# Shaping a minibinder for a thermonuclease family protein

The starting design is an 89-residue minibinder with three helices, and it has no confidently placed position on its target, a thermonuclease family protein from an Actinomycetota bacterium. All structures and outcomes here come from computation, and none has been measured in an experiment.

Target sequence: MRHLILSILTAALTLSITPSHANITITSITDGDTIKLSDGTSIRLLQIDSPELRGNECYATEAQKALAKLINRSGKISLTTDPNLDEVDRYGRLLRYLFIGKRNINLEMVRIGAAAPYFYRSERGSYADKFLKAAQIARTNNRGLWSACPNAKLDPNRALATN

Starting design: SLANLSPEEEKKWNEMKDEVHANPKSRKRFQRYMRELRKLNEKMAALKAAGGGGSEEYKRLKRQFEKLMNEFVDFLEKIAAKVERKKRQ

This is the structural model for those sequences.
Amino acid sequence: MRHLILSILTAALTLSITPSHANITITSITDGDTIKLSDGTSIRLLQIDSPELRGNECYATEAQKALAKLINRSGKISLTTDPNLDEVDRYGRLLRYLFIGKRNINLEMVRIGAAAPYFYRSERGSYADKFLKAAQIARTNNRGLWSACPNAKLDPNRALATN
Amino acid sequence: SLANLSPEEEKKWNEMKDEVHANPKSRKRFQRYMRELRKLNEKMAALKAAGGGGSEEYKRLKRQFEKLMNEFVDFLEKIAAKVERKKRQ
Repeated sequence: MRHLILSILTAALTLSITPSHANITITSITDGDTIKLSDGTSIRLLQIDSPELRGNECYATEAQKALAKLINRSGKISLTTDPNLDEVDRYGRLLRYLFIGKRNINLEMVRIGAAAPYFYRSERGSYADKFLKAAQIARTNNRGLWSACPNAKLDPNRALATN
Repeated sequence: SLANLSPEEEKKWNEMKDEVHANPKSRKRFQRYMRELRKLNEKMAALKAAGGGGSEEYKRLKRQFEKLMNEFVDFLEKIAAKVERKKRQ
């Protein structure tokens, strides 16, 4: 148990400080909720879930492209934690909100119907109500995956499935 | 590495976290340890970037970090042991 605890804490504390001081850039967009930085670090966007490319899920390619378009906007890139949520997942990805200037990109992905709220273990972060409101509006207006994927359901306690 | 926890390792970690968060005192203590360790890491990283990685200040910060990390791990191990005792009762 000690070795497990130490490994997880060391990773969380080491990775949490690296992006704040370097000329770190986003070098690839793995899918609609995961990006990679120039130092090889993977970022998982907190409390949203997008359709998975590996599963050929409905709207997966569109979600990836939507994230790429949002990231290509000018502005200062910031990665922030949530004090009520884990900072690293079991896969070693940093769990972050992505900001470009004042724009919360996690929230924008929900607003355009490219992702849905996902509250892992029913844990709610600081933006949970905003994610839910944005998702309800996106679904009502048939945005993105809500028009393209008839089997998609808005349920923040379950991972998004669009097939 | 921080990736690729086995399902059993992940279960043990989550059970320990649930016990920490079930008690407001334990939750606040966990958050304080994380905050203070992060502050020390930031100071050490800034000093190293400025060329002071061999300095006495860096060595002092590193000793503080190691001491606090050991205390935090001891705290979490006690919580994990409590979880295991509860399962056997």

Each candidate makes one or more changes to the binder and is compared with the reference, the best design so far. The starting design is the first reference.

## The binder's helices and N-terminal loop

What happens with Q31W/M69F/A80W, which puts one aromatic side chain in helix 2 and two in helix 3?

Result: The candidate is about level with the reference by the score. The rings offer more surface to bury, but the binder's placement stays uncertain, so the changes are dropped.

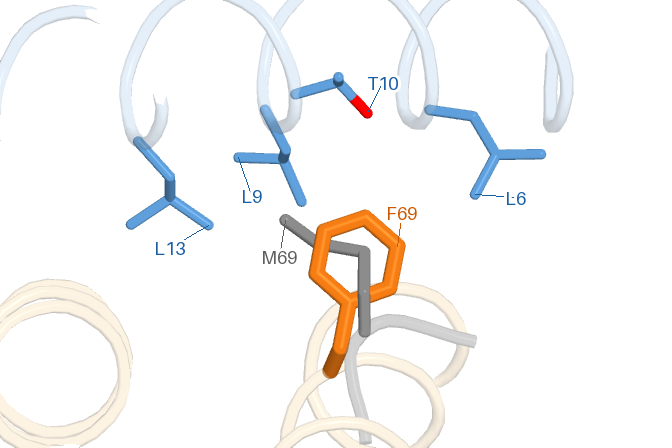
M69F is shown near target L6, L9, T10 and L13, with the old side chain gray, the new one orange and target residues blue. The close-ups each come from a single predicted structure, whose polar contacts are dashed; only those that persist from model to model count as bonds in the text.

Does P24E, trading a rigid proline in helix 2 for a flexible acid, make a difference?

Result: Predicted binding is essentially unchanged. Neither version docks reliably, and proline stays.

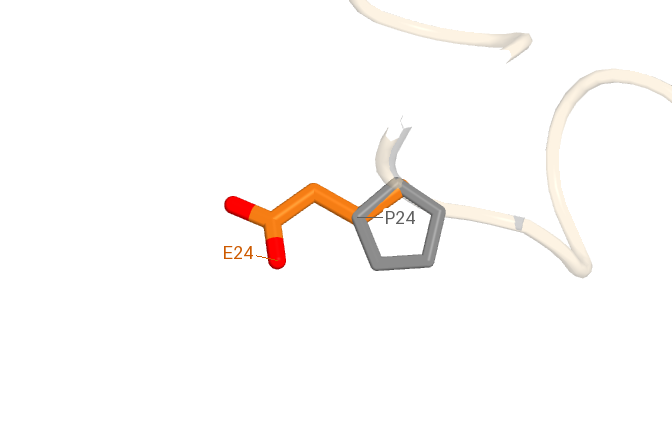
P24E is shown with the old binder laid onto the new pose and no target residue close enough to draw.

What about E10R, a charge reversal in helix 1?

Result: It is expected neither to help nor to hurt. No dependable contact emerges for either charge, and the reference stands.

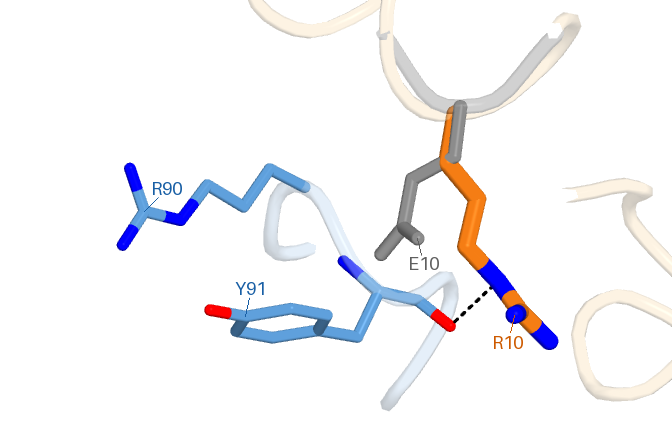
E10R is shown near target R90 and Y91, with the old binder laid onto the new pose.

How does F72Q fare, replacing a ring in helix 3 with a polar amide?

Result: It is predicted to bind about as well as the reference. With the pose still unresolved, there is no interface to judge it by, and it is set aside.

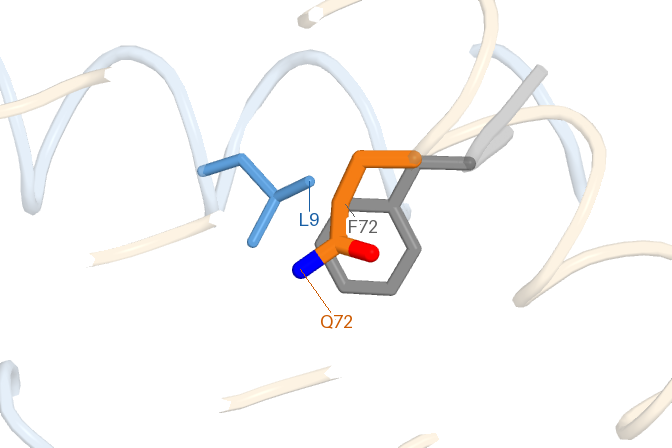
F72Q is shown near target L9.

What if helix 3 takes F72R/L76I/E77W, gaining a positive charge, a beta-branched residue and a large ring?

Result: The combination is predicted to impair binding and is dropped. Neither design has a trustworthy pose, so contacts cannot explain the decline.

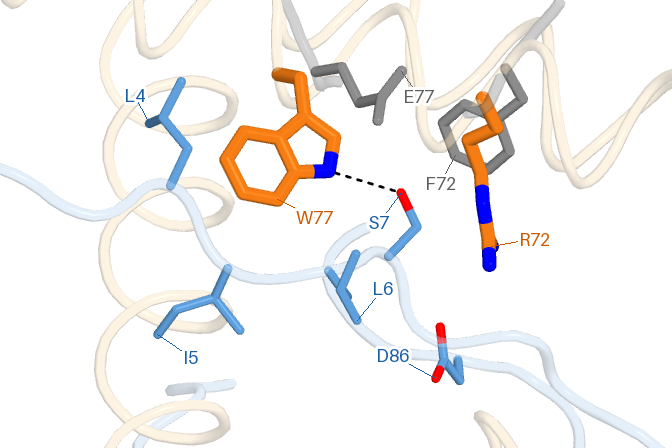
E77W and F72R are shown with target L4, I5, L6, S7 and D86, the old binder laid onto the new pose.

Does E10Q/Q31V/E77D, with one change in each helix, shift the balance?

Result: The score hardly moves. Removing one charge, swapping an amide for valine and shortening an acid leave the docking unsettled, and none is kept.

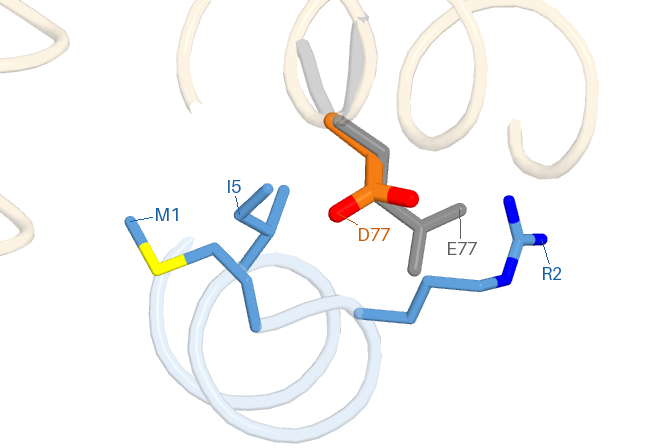
E77D is shown near target M1, R2 and I5, with the old binder laid onto the new pose.

What does E42I do, making a charged site in helix 2 hydrophobic?

Result: No real change in binding is predicted. The binder still lacks a defined position, and the reference stays.

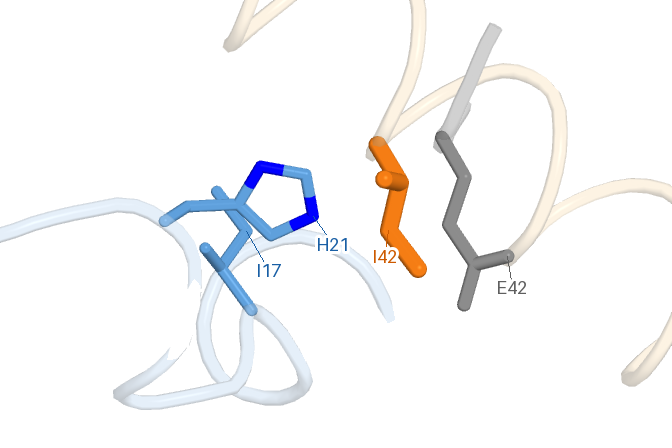
E42I is shown near target I17 and H21.

And E42R, which puts a positive charge at the same site?

Result: This too is about even by the score and is not kept. Acidic, hydrophobic and basic residues here all leave the pose uncertain.

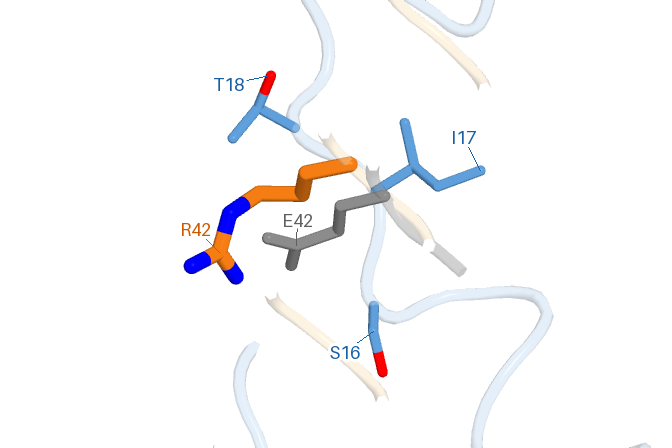
E42R is shown near target S16, I17 and T18.

How does K12Q, removing a positive charge from helix 1, compare?

Result: Its expected effect is neutral. No reliable interface appears, so lysine remains.

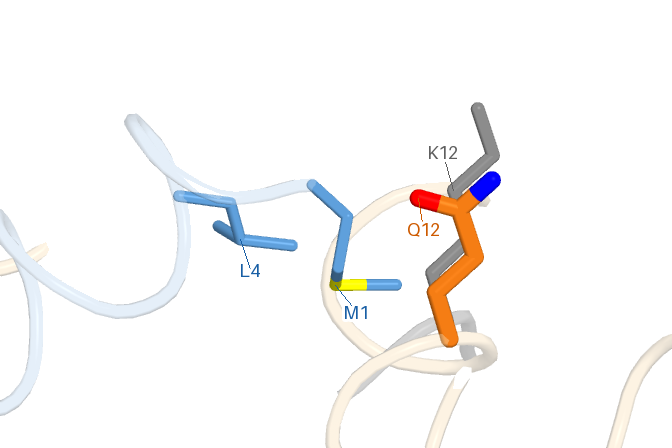
K12Q is shown near target M1 and L4.

Does it matter if L5V shortens a hydrophobic side chain in the N-terminal loop?

Result: Predicted binding stays much the same. The placement is doubtful with either residue, and leucine is retained.

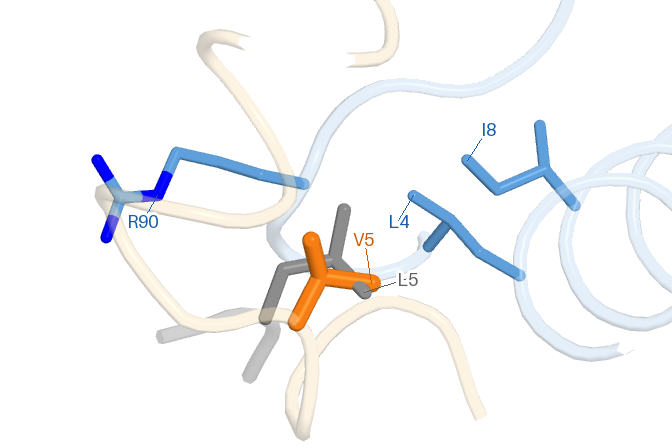
L5V is shown near target L4, I8 and R90.

## Helix 1 and sites on either side

What follows from K17M, which swaps a lysine in helix 1 for an uncharged chain of similar length?

Result: The candidate is predicted to bind far more tightly and becomes the reference. The binder now has a confident pose, with its M17 resting against R90 in a target loop. Methionine can lie along the hydrocarbon part of an arginine, whereas lysine would bring like charges together. That plausibly explains the gain, though the earlier uncertain pose prevents a direct comparison.

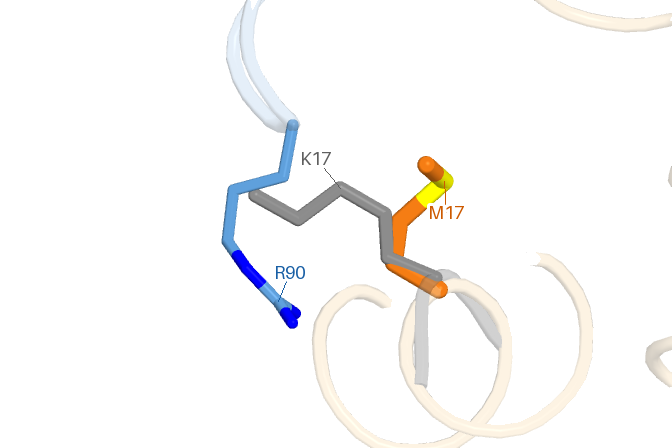
K17M is shown beside target R90, with the old binder laid onto the new pose.

What about D18Q, turning the neighboring acid into a longer, neutral amide?

Result: It is predicted to improve binding and joins K17M in the reference. Binder D18 forms a salt bridge with target R90, while Q18 only grazes that residue, and the pose shifts. Binder W13 moves its hydrogen bond from the backbone of target R90 to that of G92, packs there, and leaves target I5. Binder L5 meets target L4, while binder L2 loses target Y91. The new seating may be worth more than the salt bridge it costs.

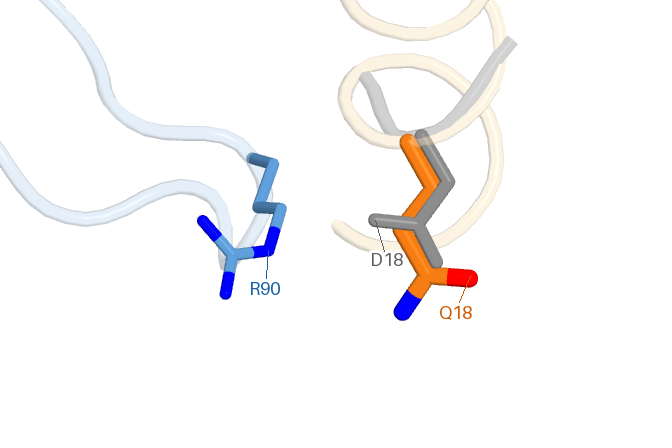
D18Q is shown beside target R90, with the old binder laid onto the new pose.

How does A3L/N14Q/F72N fare, altering the N-terminal loop, helix 1 and helix 3 together?

Result: It is superior by the score, and all three changes are carried forward. Binder A3 only brushes target S7, D39 and T41, whereas L3 lies against I8 and A11 of the target's N-terminal helix, a natural setting for leucine. Binder Q14 largely gives up the packing N14 has on target Y91, and N72 touches target L9 as F72 does.

Elsewhere, binder W13, M17 and R27 pick up packing on target V88, R90 and D86 respectively, while binder R38 loses a hydrogen bond to target S16. Fuller packing may account for the gain, but no single change can be credited.

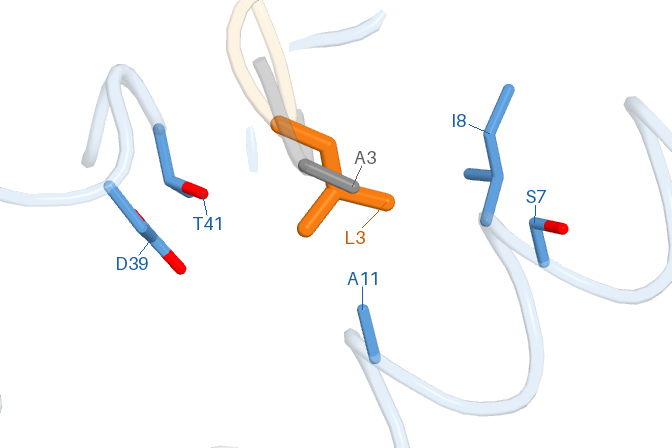
A3L is shown among target S7, I8, A11, D39 and T41.

## Sites spanning the binder's face

What comes of H21A/F30W/E77Y, with a smaller residue in helix 1 and larger ones in helices 2 and 3?

Result: The set is expected to hurt greatly and is discarded. The binder no longer docks with confidence. In the reference, binder H21 packs on target D86, D89 and R90 and hydrogen-bonds to Y120 and the backbone of V88 and R90. Binder F30 sits on target L9 and V88, and binder E77 forms a salt bridge with target R2. Alanine cannot replace histidine's polar ring, tryptophan may crowd its site and tyrosine lacks the charge, so any of the three could contribute.

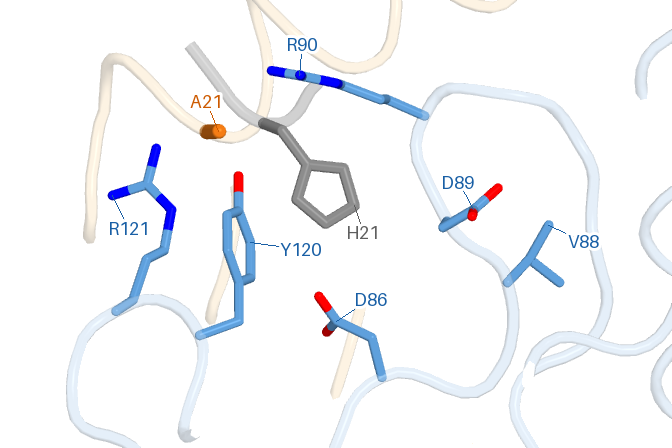
H21A is shown with target D86, V88, D89, R90, Y120 and R121.

What if E77Y comes with different partners, in the loop and helix 3, as N4H/L76S/E77Y?

Result: This candidate is predicted to bind more weakly, so the reference holds. Binder H4 touches target D39 but loses the hydrogen bonds N4 makes to its backbone. The small, polar binder S76 keeps contact with target I5 but not L9. Binder Y77 packs on target M1 and R2 without the salt bridge.

New contacts from binder Q31 and R38 apparently do not offset these losses and the reduced packing of binder W13, M17 and R27. Since a pose survives here, E77Y alone probably does not explain its disappearance in the previous candidate.

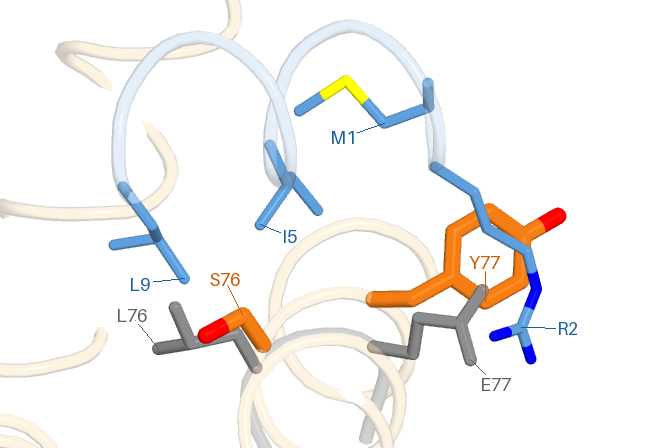
E77Y and L76S are shown with target M1, R2, I5 and L9.

How about N4D/M17L/E77G, which adds an acid to the loop, a branched side chain to helix 1 and a glycine to helix 3?

Result: It is predicted to impair binding severely and is dropped. Binder D4 has no lasting contact, perhaps because target D39 repels it. Binder M17 packs on target V88, R90 and G92, but the less flexible L17 only skims that loop. Binder G77 gives up the bridge to target R2 and may also loosen its helix. Despite a few new contacts, binder W13 loses its hydrogen bond to target G92 and binder K28 its salt bridge to target E123. The blame cannot be divided among the three changes.

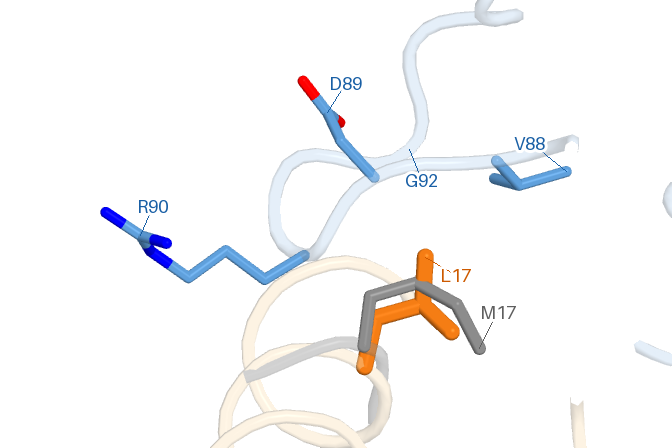
M17L is shown beside target V88, D89, R90 and G92.

What does Q18L/H21W/R27K do, with two more hydrophobic residues in helix 1 and a different base in helix 2?

Result: It is far inferior by the score and is not kept. Binder L18 packs on target R90, but the backbone hydrogen bond that Q18 makes to it in the current reference is gone. Binder W21 lies on target D89, R90 and R121 with none of histidine's hydrogen bonds. Binder K27 keeps the salt bridge to target E123, loses the one to D86 and remains near the like-charged R121. Binder M17 also slips off target V88 and G92. Added bulk seems a poor substitute for the polar network, though the changes are not tested separately.

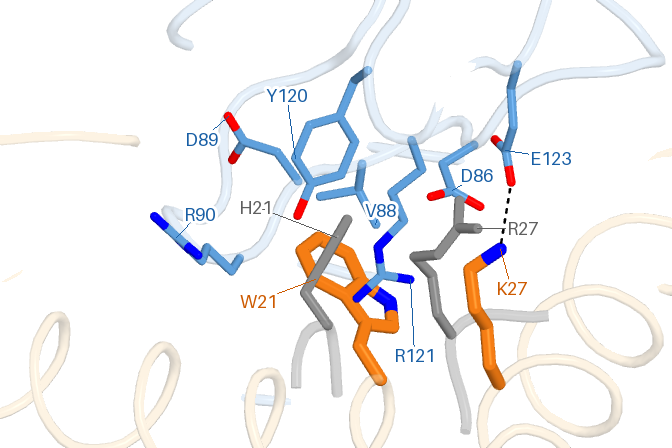
H21W and R27K are shown with target D86, V88, D89, R90, Y120, R121 and E123.

Does K28H, exchanging a lysine in helix 2 for histidine, alter the picture?

Result: It is expected to hurt, and lysine stays. Binder K28 forms a salt bridge with target E123, while the shorter, mostly neutral H28 holds no steady contact. Further along the helix, binder Q31, R35 and R38 lose their packing on target L85, P83 and T81 respectively, although R38 gains a hydrogen bond to target S16. This single change suggests that the bridge helps hold helix 2 in place.

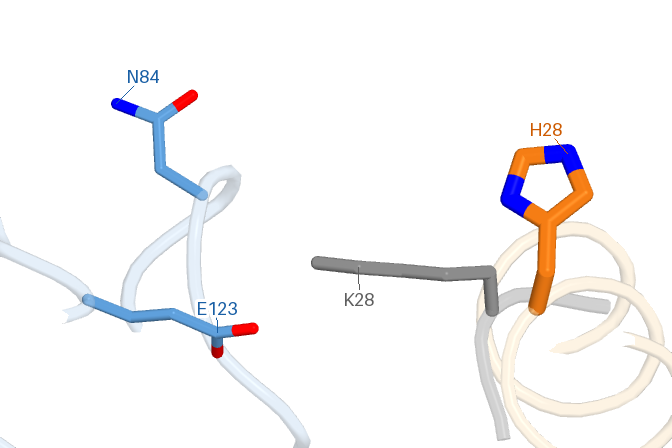
K28H is shown near target N84 and E123.

## The whole interface

The best design carries A3L/N14Q/K17M/D18Q/F72N. It has a confidently modelled interface and is predicted to bind far more tightly than the starting design.

Final design: SLLNLSPEEEKKWQEMMQEVHANPKSRKRFQRYMRELRKLNEKMAALKAAGGGGSEEYKRLKRQFEKLMNENVDFLEKIAAKVERKKRQ

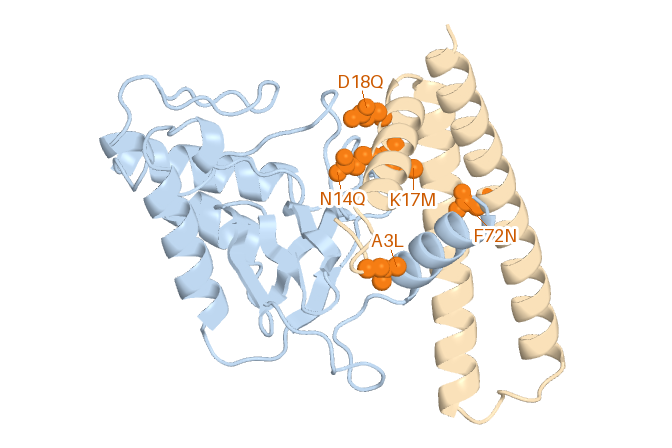
The final complex is shown with the target pale blue, the binder pale orange and side chains that differ from the start as orange spheres.

At the target's loop from D86 to G92, the predictions favor close packing combined with backbone hydrogen bonds. The clearest single-change evidence supports methionine over lysine at binder position 17 and glutamine over aspartate at 18. Binder W13 and H21 supply packing and hydrogen bonds alongside them, and both candidates that replace H21, among other changes, fare far worse.

Along the target's N-terminal helix, the model places hydrophobic binder residues, including L3, L5, F30, M34, L37, F65, M69, V73 and L76, over a strip running from target L4 to L13. Polar anchors surround it: binder D74 and E77 pair with target R2, binder R27 with target D86 and E123, and binder R38 with target E87. Neutral binder N4 bonds to the backbone of target D39. Of the salt bridges in this design, only the one from binder K28 to target E123 is tested alone, and the predictions favor keeping that long, positive side chain.

The predictions argue against lysine at binder position 17 and, less conclusively, against an acid at 4, leucine at 17, a small residue at 76, losing the charge at 77, or trading the hydrogen bonds of H21 for bulk.